# Shaping a nanobody against a Sphingomonas toxin

A glutamate on a helix of this Sphingomonas toxin is the site's most distinctive residue: four consecutive residues of the starting nanobody reach it with backbone hydrogen bonds. Around it, the target mixes charged side chains with hydrophobic patches and a short strand. No affinity experiments lie behind what follows, and structures and outcomes alike are computed predictions.

Target sequence: MRLELSREAQADLDDIRDYSVAQFGVPRAIAYLDAVEQAFRRVLDFPEIGAVRPELAGVRSLGCQQHRLFYTVDGETIRIVRILHKAMDVEQWL

Starting nanobody: QVQLVESGGGLVQAEGSLRLSCLVSGDFPGAWLLGWYRQAPGKQREFVARIWKYGVTNYADSVRGRFTISKDNSKKTLYLQMGSLQPEDTAVYYCRLESIRSYWGQGTQVTVSS

Predicted complex (target, then binder):
């Protein structure tokens, strides 16, 4: 399995870093980003670990701290589509 | 002060190989992501490859299978092994580090002749 990130997921990571640094300080922000990397590894190891999202064709989601990873599986490729805060309306933001 | 210094660029014939290095110096706590980007003349800077703190990697489609990103934490060095080089790979290659903000190197020129 190989990992790809959408442009939007890249921007989501930048936003998570900036918000986390501002709200929780550097050590906790880095720990948060470390947890995001571990979530990527879990999906790579177990592509079906995320809950199927019937309203989003082909998309699965996996919780990570206060965010959800939204991803697709296409052959050998895991594509991270978005990384959204759990409070966000997925239909509006996807 | 955080500094990123790329090296290993140069002129190579098509189908050749190069290995780029990026030496990271200075104090940058909590680096969680390192990567390579490139910019060809007249084009926007584009993503090439990245590696997370614990070894997760991903690549642009255009380089997948030809390039390999790696790092040596003890030497504070990021690498890009480039194989099967083509003229379209000609660009200035930049090292990038993510910590509390993004840091960029000065770049190293890679030129692939046909």
């Amino acid at each position: 399995m190989r990992l790809e990130l959408s442009r939007e997921a890249q921007a989501d990571l930048d936003d998570i870093r900036d918000y986390s640094v501002a709200q929780f300080g550097v050590p906790r922000a880095i720990a948060y980003l470390d947890a995001v990397e571990q979530a990527f590894r879990r999906v790579l190891d177990f592509p079906e670990i995320g809950a199927v999202r019937p309203e989003l064709a082909g998309v699965r989601s996996l919780g990570c701290q206060q965010h959800r990873l939204f991803y697709t599986v296409d052959g050998e490729t895991i594509r991270i589509v978005r990384i959204l805060h759990k409070a966000m309306d997925v239909e509006q933001w996807l | 002060q955080v500094q990123l210094v790329e090296s290993g660029g140069g002129l190579v014939q098509a189908e050749g190989s190069l290995r780029l290095s990026c030496l990271v110096s200075g104090d940058f706590p909590g680096a969680w992501l390192l990567g390579w980007y490139r910019q060809a003349p007249g084009k926007q800077r584009e993503f090439v490859a990245r590696i997370w703190k614990y070894g997760v990697t991903n690549y642009a489609d255009s380089v997948r299978g030809r390039f390999t990103i790696s790092k040596d934490n003890s030497k504070k060095t990021l690498y890009l092994q480039m194989g099967s080089l083509q003229p379209e790979d000609t660009a200035v290659y930049y090292c990038r580090l993510e910590s509390i903000r993004s840091y960029w190197g000065q770049g190293t020129q890679v030129t692939v002749s046909s």

Numbering runs sequentially along each chain, without an antibody scheme, making that glutamate E37. Each design is built on the template, meaning the best design so far.

## R101Y

Would R101Y be a gain or a loss for binding to the target?

A predicted loss, so the template stays. In the binder's CDR3, R101 only grazes target R17, and tyrosine finds no lasting partner. These contacts do not explain the drop.

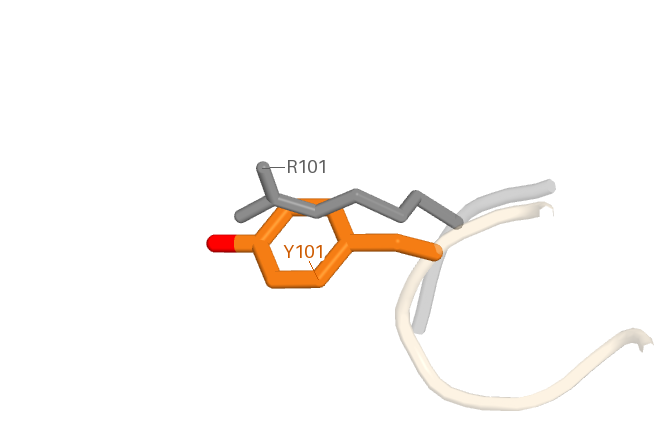
R101Y is shown with the old side chain gray and the new one orange; target residues, blue in close-ups, are too distant to appear here. Each close-up shows one of several predicted models, with close polar atoms joined by dashes; the description keeps to bonds found in a majority of the models.

## N58V

What does N58V do to the strength of the complex?

It is predicted to weaken it, and N58 is kept. This CDR2 asparagine rests against target L3, while valine also reaches L5 and F40. Other contacts form, including binder F47 with target Q10, but binder K53 and Y54 no longer lie against target D34. The added hydrophobic contact may come at the cost of the loop's fit on the helix.

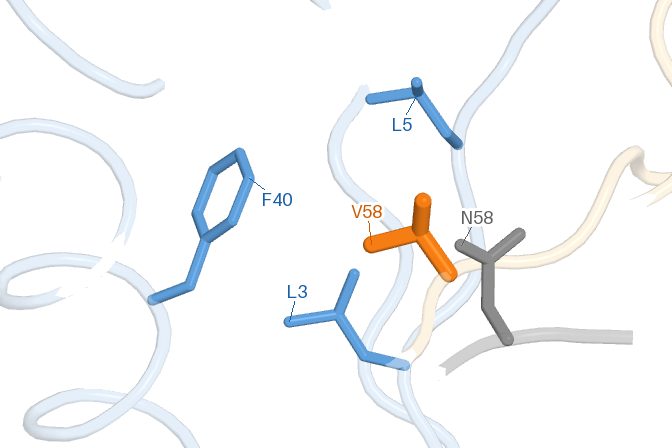
N58V is shown with target L3, L5 and F40.

## N58D

Suppose I am considering ordering the N58D variant. Does it bind better or worse than the template?

Better; predicted binding improves, and this becomes the template. Where asparagine leans on target L3, aspartate hydrogen-bonds to the backbone of target L5. Binder R50 also settles against L5, and binder R64 bonds to the L3 backbone. A carboxylate is a good acceptor for a backbone NH, which may be why it suits this strand.

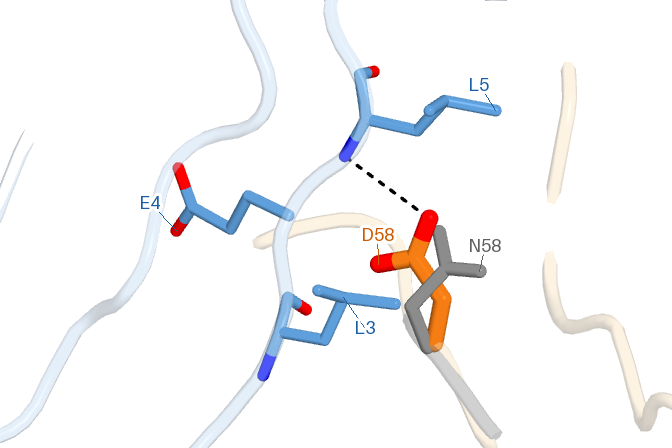
N58D is shown with target L3, E4 and L5.

## P29M, W32Y and S99Y

What is the net effect on binding when the template takes P29M, W32Y and S99Y?

A net gain in computed binding, and all three are carried forward. In CDR1, Y32 keeps tryptophan's contacts with target R17 and L33, adds I30, and hydrogen-bonds to R17. In CDR3, S99 only skims target R17 and I30, whereas Y99 lies against V26 and I30. Binder M29 gives up proline's contact with V26.

Elsewhere, binder R96 gains a salt bridge to target D14, and binder W52 trades target L3 and L5 for L13. The tyrosines plausibly cover the hydrophobic helix surface better, but no single substitution can take the credit.

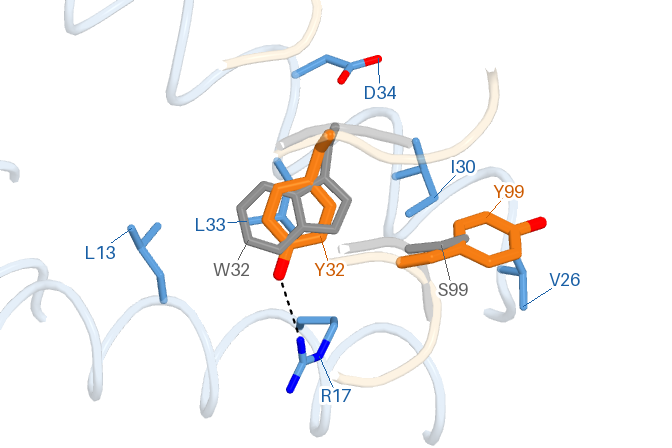
W32Y and S99Y are shown with target L13, R17, V26, I30, L33 and D34.

## G30S, Y54N and I100V

Would the design with G30S, Y54N and I100V bind less well than the template?

Yes, far less well by prediction, and it is set aside. In the template, binder G30 brushes target I30, and binder I100 meets target V26. Binder Y54 lies over target D34 and E37, with backbone hydrogen bonds to E37 and R41. The variant cannot be placed reliably, so its contacts are unknown. Shrinking two contacting side chains may matter, as may losing glycine's flexibility.

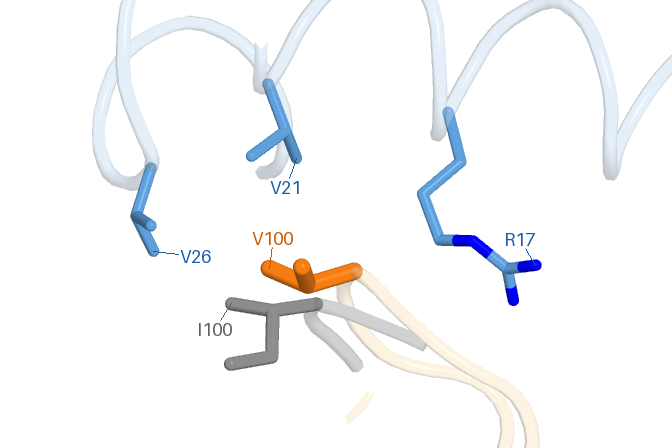
I100V is shown with target R17, V21 and V26, with the variant laid onto the earlier design's pose.

## K53R, D58I and Y99R

Would K53R, D58I and Y99R together be a gain or a loss for binding?

A large predicted loss, so none is kept. Binder R53 preserves lysine's salt bridge to target D34. Binder I58 touches target L3 and L5 but cannot make aspartate's hydrogen bond, and binder R99 hardly reaches target V26, where tyrosine covers both V26 and I30. The bridge from binder R96 to target D14 also goes. Positions 58 and 99 look the likelier causes, though neither is isolated.

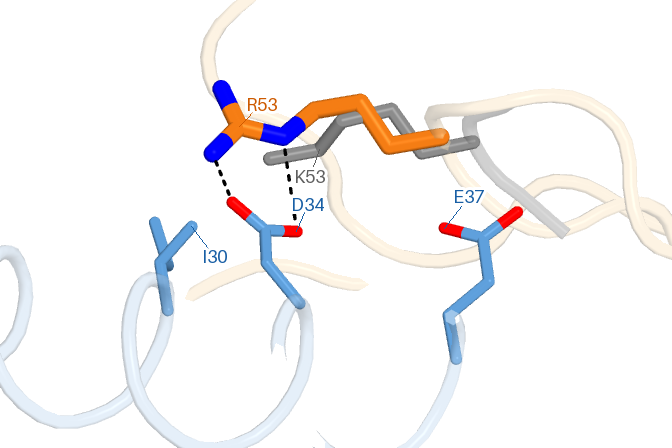
K53R is shown with target I30, D34 and E37.

## V56P

What does V56P do to the strength of the complex?

It weakens the modelled complex greatly, and valine stays. Binder V56 sits against target E37 and makes a backbone hydrogen bond to it. Proline has no backbone NH to donate and restricts the loop's shape, so it probably disrupts the grip on E37, although there is no trustworthy model of its contacts.

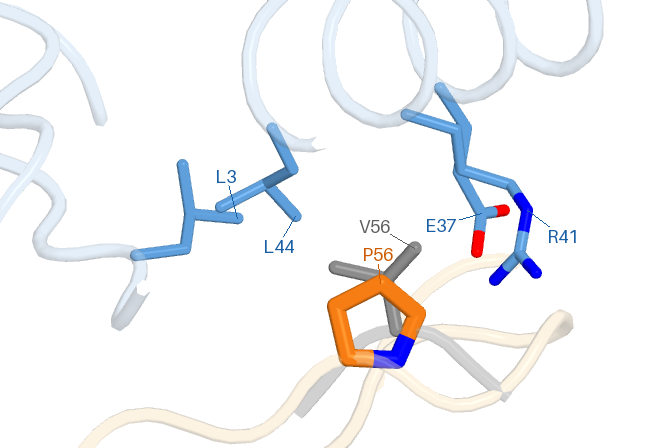
V56P is shown with target L3, E37, R41 and L44.

## Y54K, D58S and Y99Q

If I order the variant with Y54K, D58S and Y99Q, should I expect better or worse binding?

Far worse; predicted binding drops sharply, and the template stands. The substitutions remove the ring over target D34 and E37, the carboxylate bonded to target L5, and the ring over target V26 and I30. No dependable bound arrangement emerges, so the new contacts and each substitution's share of the loss are unknown.

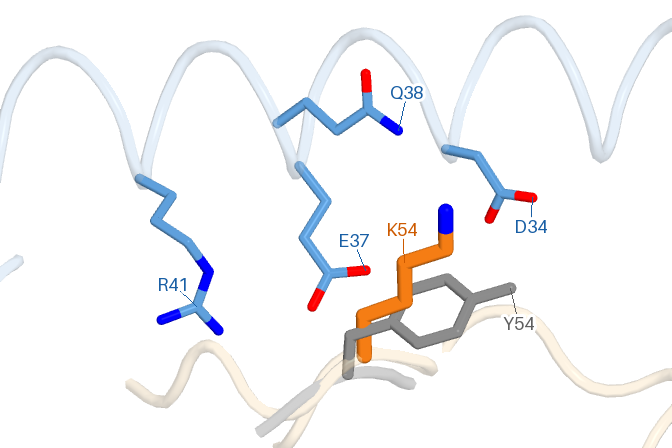
Y54K is shown with target D34, E37, Q38 and R41.

## R101L

What is the net effect on binding when the template is altered by R101L?

A net loss in predicted binding, so R101 remains. Arginine and leucine both make only glancing contact with target R17, which leaves the result unexplained. Since tyrosine also does worse here, arginine's charge or its influence on CDR3 shape may help indirectly.

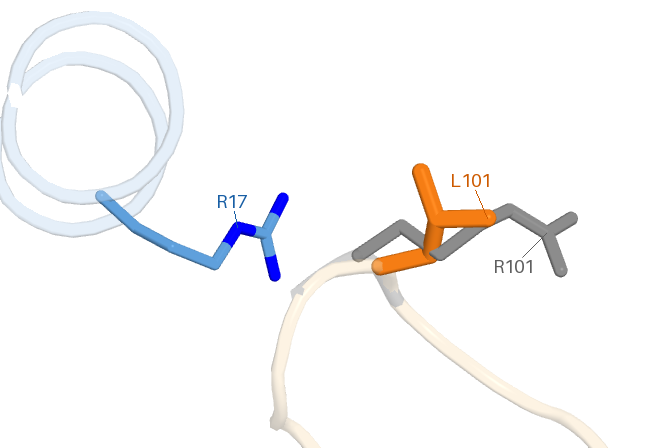
R101L is shown with target R17.

## W52F

Would the W52F variant bind the target less well than the template?

No, it is expected to bind better, and it becomes the template. Phenylalanine keeps tryptophan's contacts with target L13, E37 and F40. Binder V56 and D58 now reach target L3, while binder S102 loses a hydrogen bond to target R17. The smaller ring may cover the same patch while letting CDR2 sit closer to the strand.

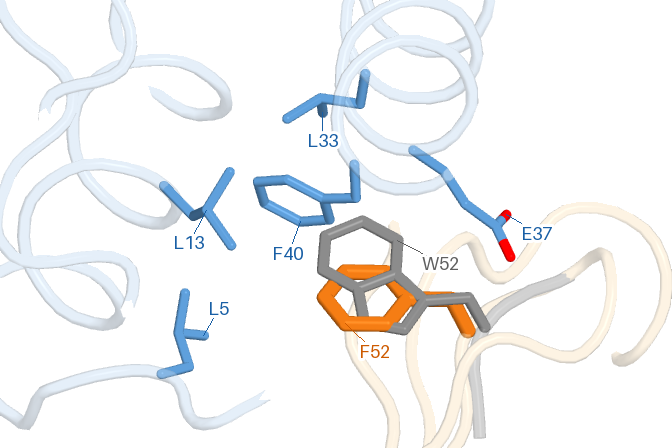
W52F is shown with target L5, L13, L33, E37 and F40.

## F52N

Would F52N be a gain or a loss for binding to the target?

A large computed loss, and F52 is retained. The ring against target L13, E37 and F40 becomes a small polar amide, and the binder's placement turns uncertain. With both aromatic residues faring much better, this patch appears to need a substantial hydrophobic partner.

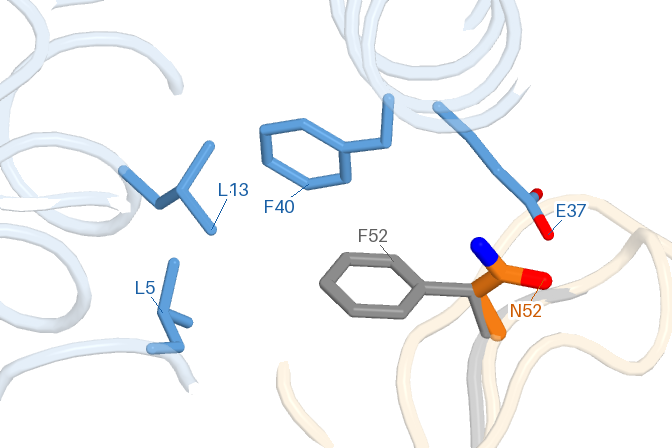
F52N is shown with target L5, L13, E37 and F40, with the variant overlaid on the earlier design's pose.

## Y32L, L33Y and S102L

What do Y32L, L33Y and S102L do to the strength of the complex?

They are predicted to weaken it greatly, and none is adopted. Binder L32 still meets target R17, I30 and L33 but lacks tyrosine's hydrogen bond to R17. Binder position 33 goes from grazing target Q10 to hydrogen-bonding with Q10 and D14, while binder position 102 loses its faint contact with R17.

Along the target strand, binder R50 lets go of L5, and binder D58 of L3. The new hydrogen bonds apparently cannot repay these losses, though the cause cannot be pinned on one substitution.

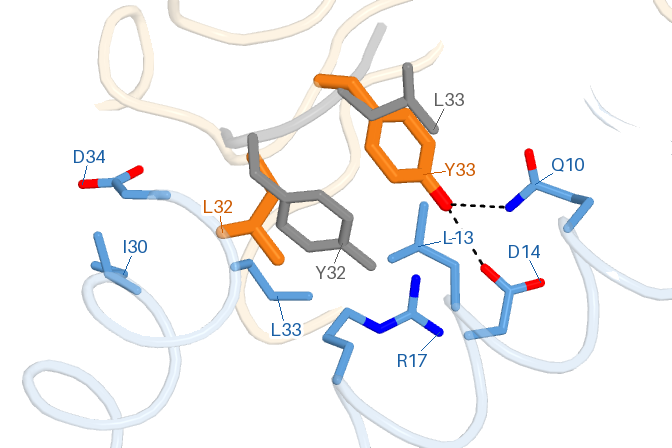
Binder Y32L and L33Y are shown with target Q10, L13, D14, R17, I30, L33 and D34.

## D58K, Y99W and S102T

Before I order a variant with D58K, Y99W and S102T, does it look better or worse than the template?

Much worse in predicted binding, so the template is unchanged. Binder D58 contacts target L3 and E4 and bonds to the L5 backbone, an acceptor role that lysine's side chain cannot fill. Tryptophan adds bulk where binder Y99 meets target V26 and I30, and binder S102 only skims target R17. Losing the aspartate is a plausible cause, but the substitutions come together and the variant's binding geometry is unresolved.

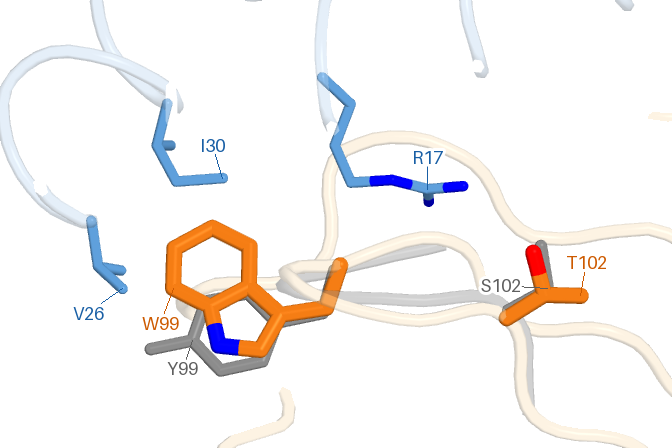
Y99W and S102T are shown with target R17, V26 and I30, with the variant placed in the earlier design's pose.

## K53I

What is the net effect on binding when the template takes K53I?

A net loss in modelled binding, and lysine stays. Binder K53 forms a salt bridge with target D34 and a backbone hydrogen bond to E37, whereas isoleucine scarcely reaches either. A branched hydrocarbon seems a poor match for this acidic stretch of helix.

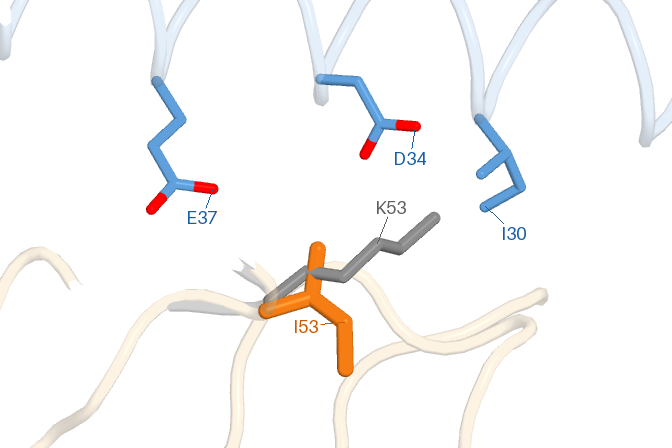
K53I is shown with target I30, D34 and E37.

## L33V

Would the L33V variant bind the target less well than the template?

Yes, less well according to the prediction, so leucine is kept. Binder L33 lightly brushes target Q10, and valine makes no stable contact. So small a difference hardly explains the result; leucine may instead support neighbouring binder side chains.

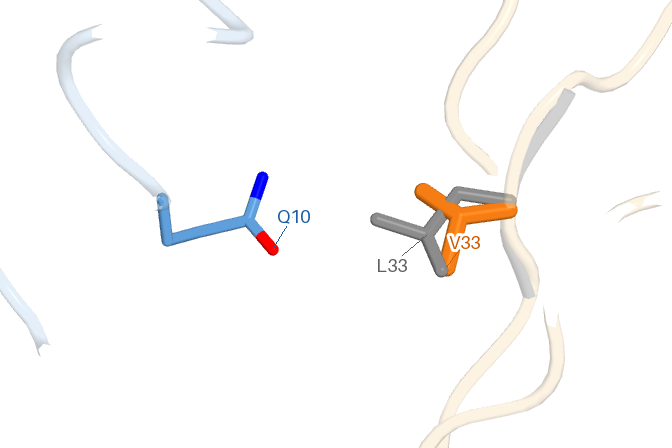
Binder L33V is shown with target Q10.

## G55S

Would G55S be a gain or a loss for binding to the target?

Neither one; predicted binding is about the same, and the template keeps glycine. Serine preserves the backbone hydrogen bond to target E37, though binder V56 loses touch with target L3. Because position 55 works through its backbone, a small side chain may make little difference.

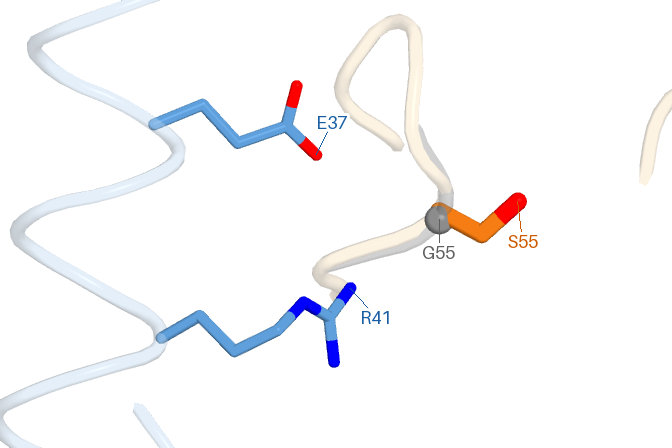
G55S is shown with target E37 and R41.

## Which design comes out best?

The best design carries P29M, W32Y, W52F, N58D and S99Y. It is predicted to bind far better than the starting nanobody, and its interface is modelled with confidence.

Final sequence: QVQLVESGGGLVQAEGSLRLSCLVSGDFMGAYLLGWYRQAPGKQREFVARIFKYGVTDYADSVRGRFTISKDNSKKTLYLQMGSLQPEDTAVYYCRLEYIRSYWGQGTQVTVSS

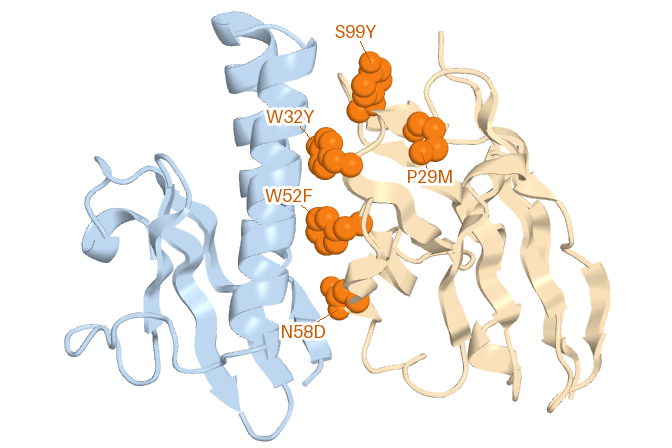
The whole final complex is shown with the target pale blue, the binder pale orange, and side chains that differ from the start as orange spheres.

## What does this target want from a binder?

The predictions favor a CDR2 whose backbone, from positions 53 to 56, holds target E37. They prefer an aromatic ring at binder position 52 against target L13 and F40, with phenylalanine ahead of tryptophan, and a positive charge at 53 beside target D34. At binder position 58 they favor aspartate, which joins binder R50 in bonding to the target's L5 backbone.

Tyrosines at binder positions 32 and 99 cover target R17, V26, I30 and L33, and binder Y54 lies over target D34 and E37, though the support for all three comes from combined substitutions. Binder R96 and E98 add salt bridges to target D14 and R17, respectively.

The predictions disfavor proline at binder position 56, asparagine at 52, and branched hydrophobic side chains at 53 or 58. They also favor keeping binder L33 and R101, even though neither makes much contact with the target.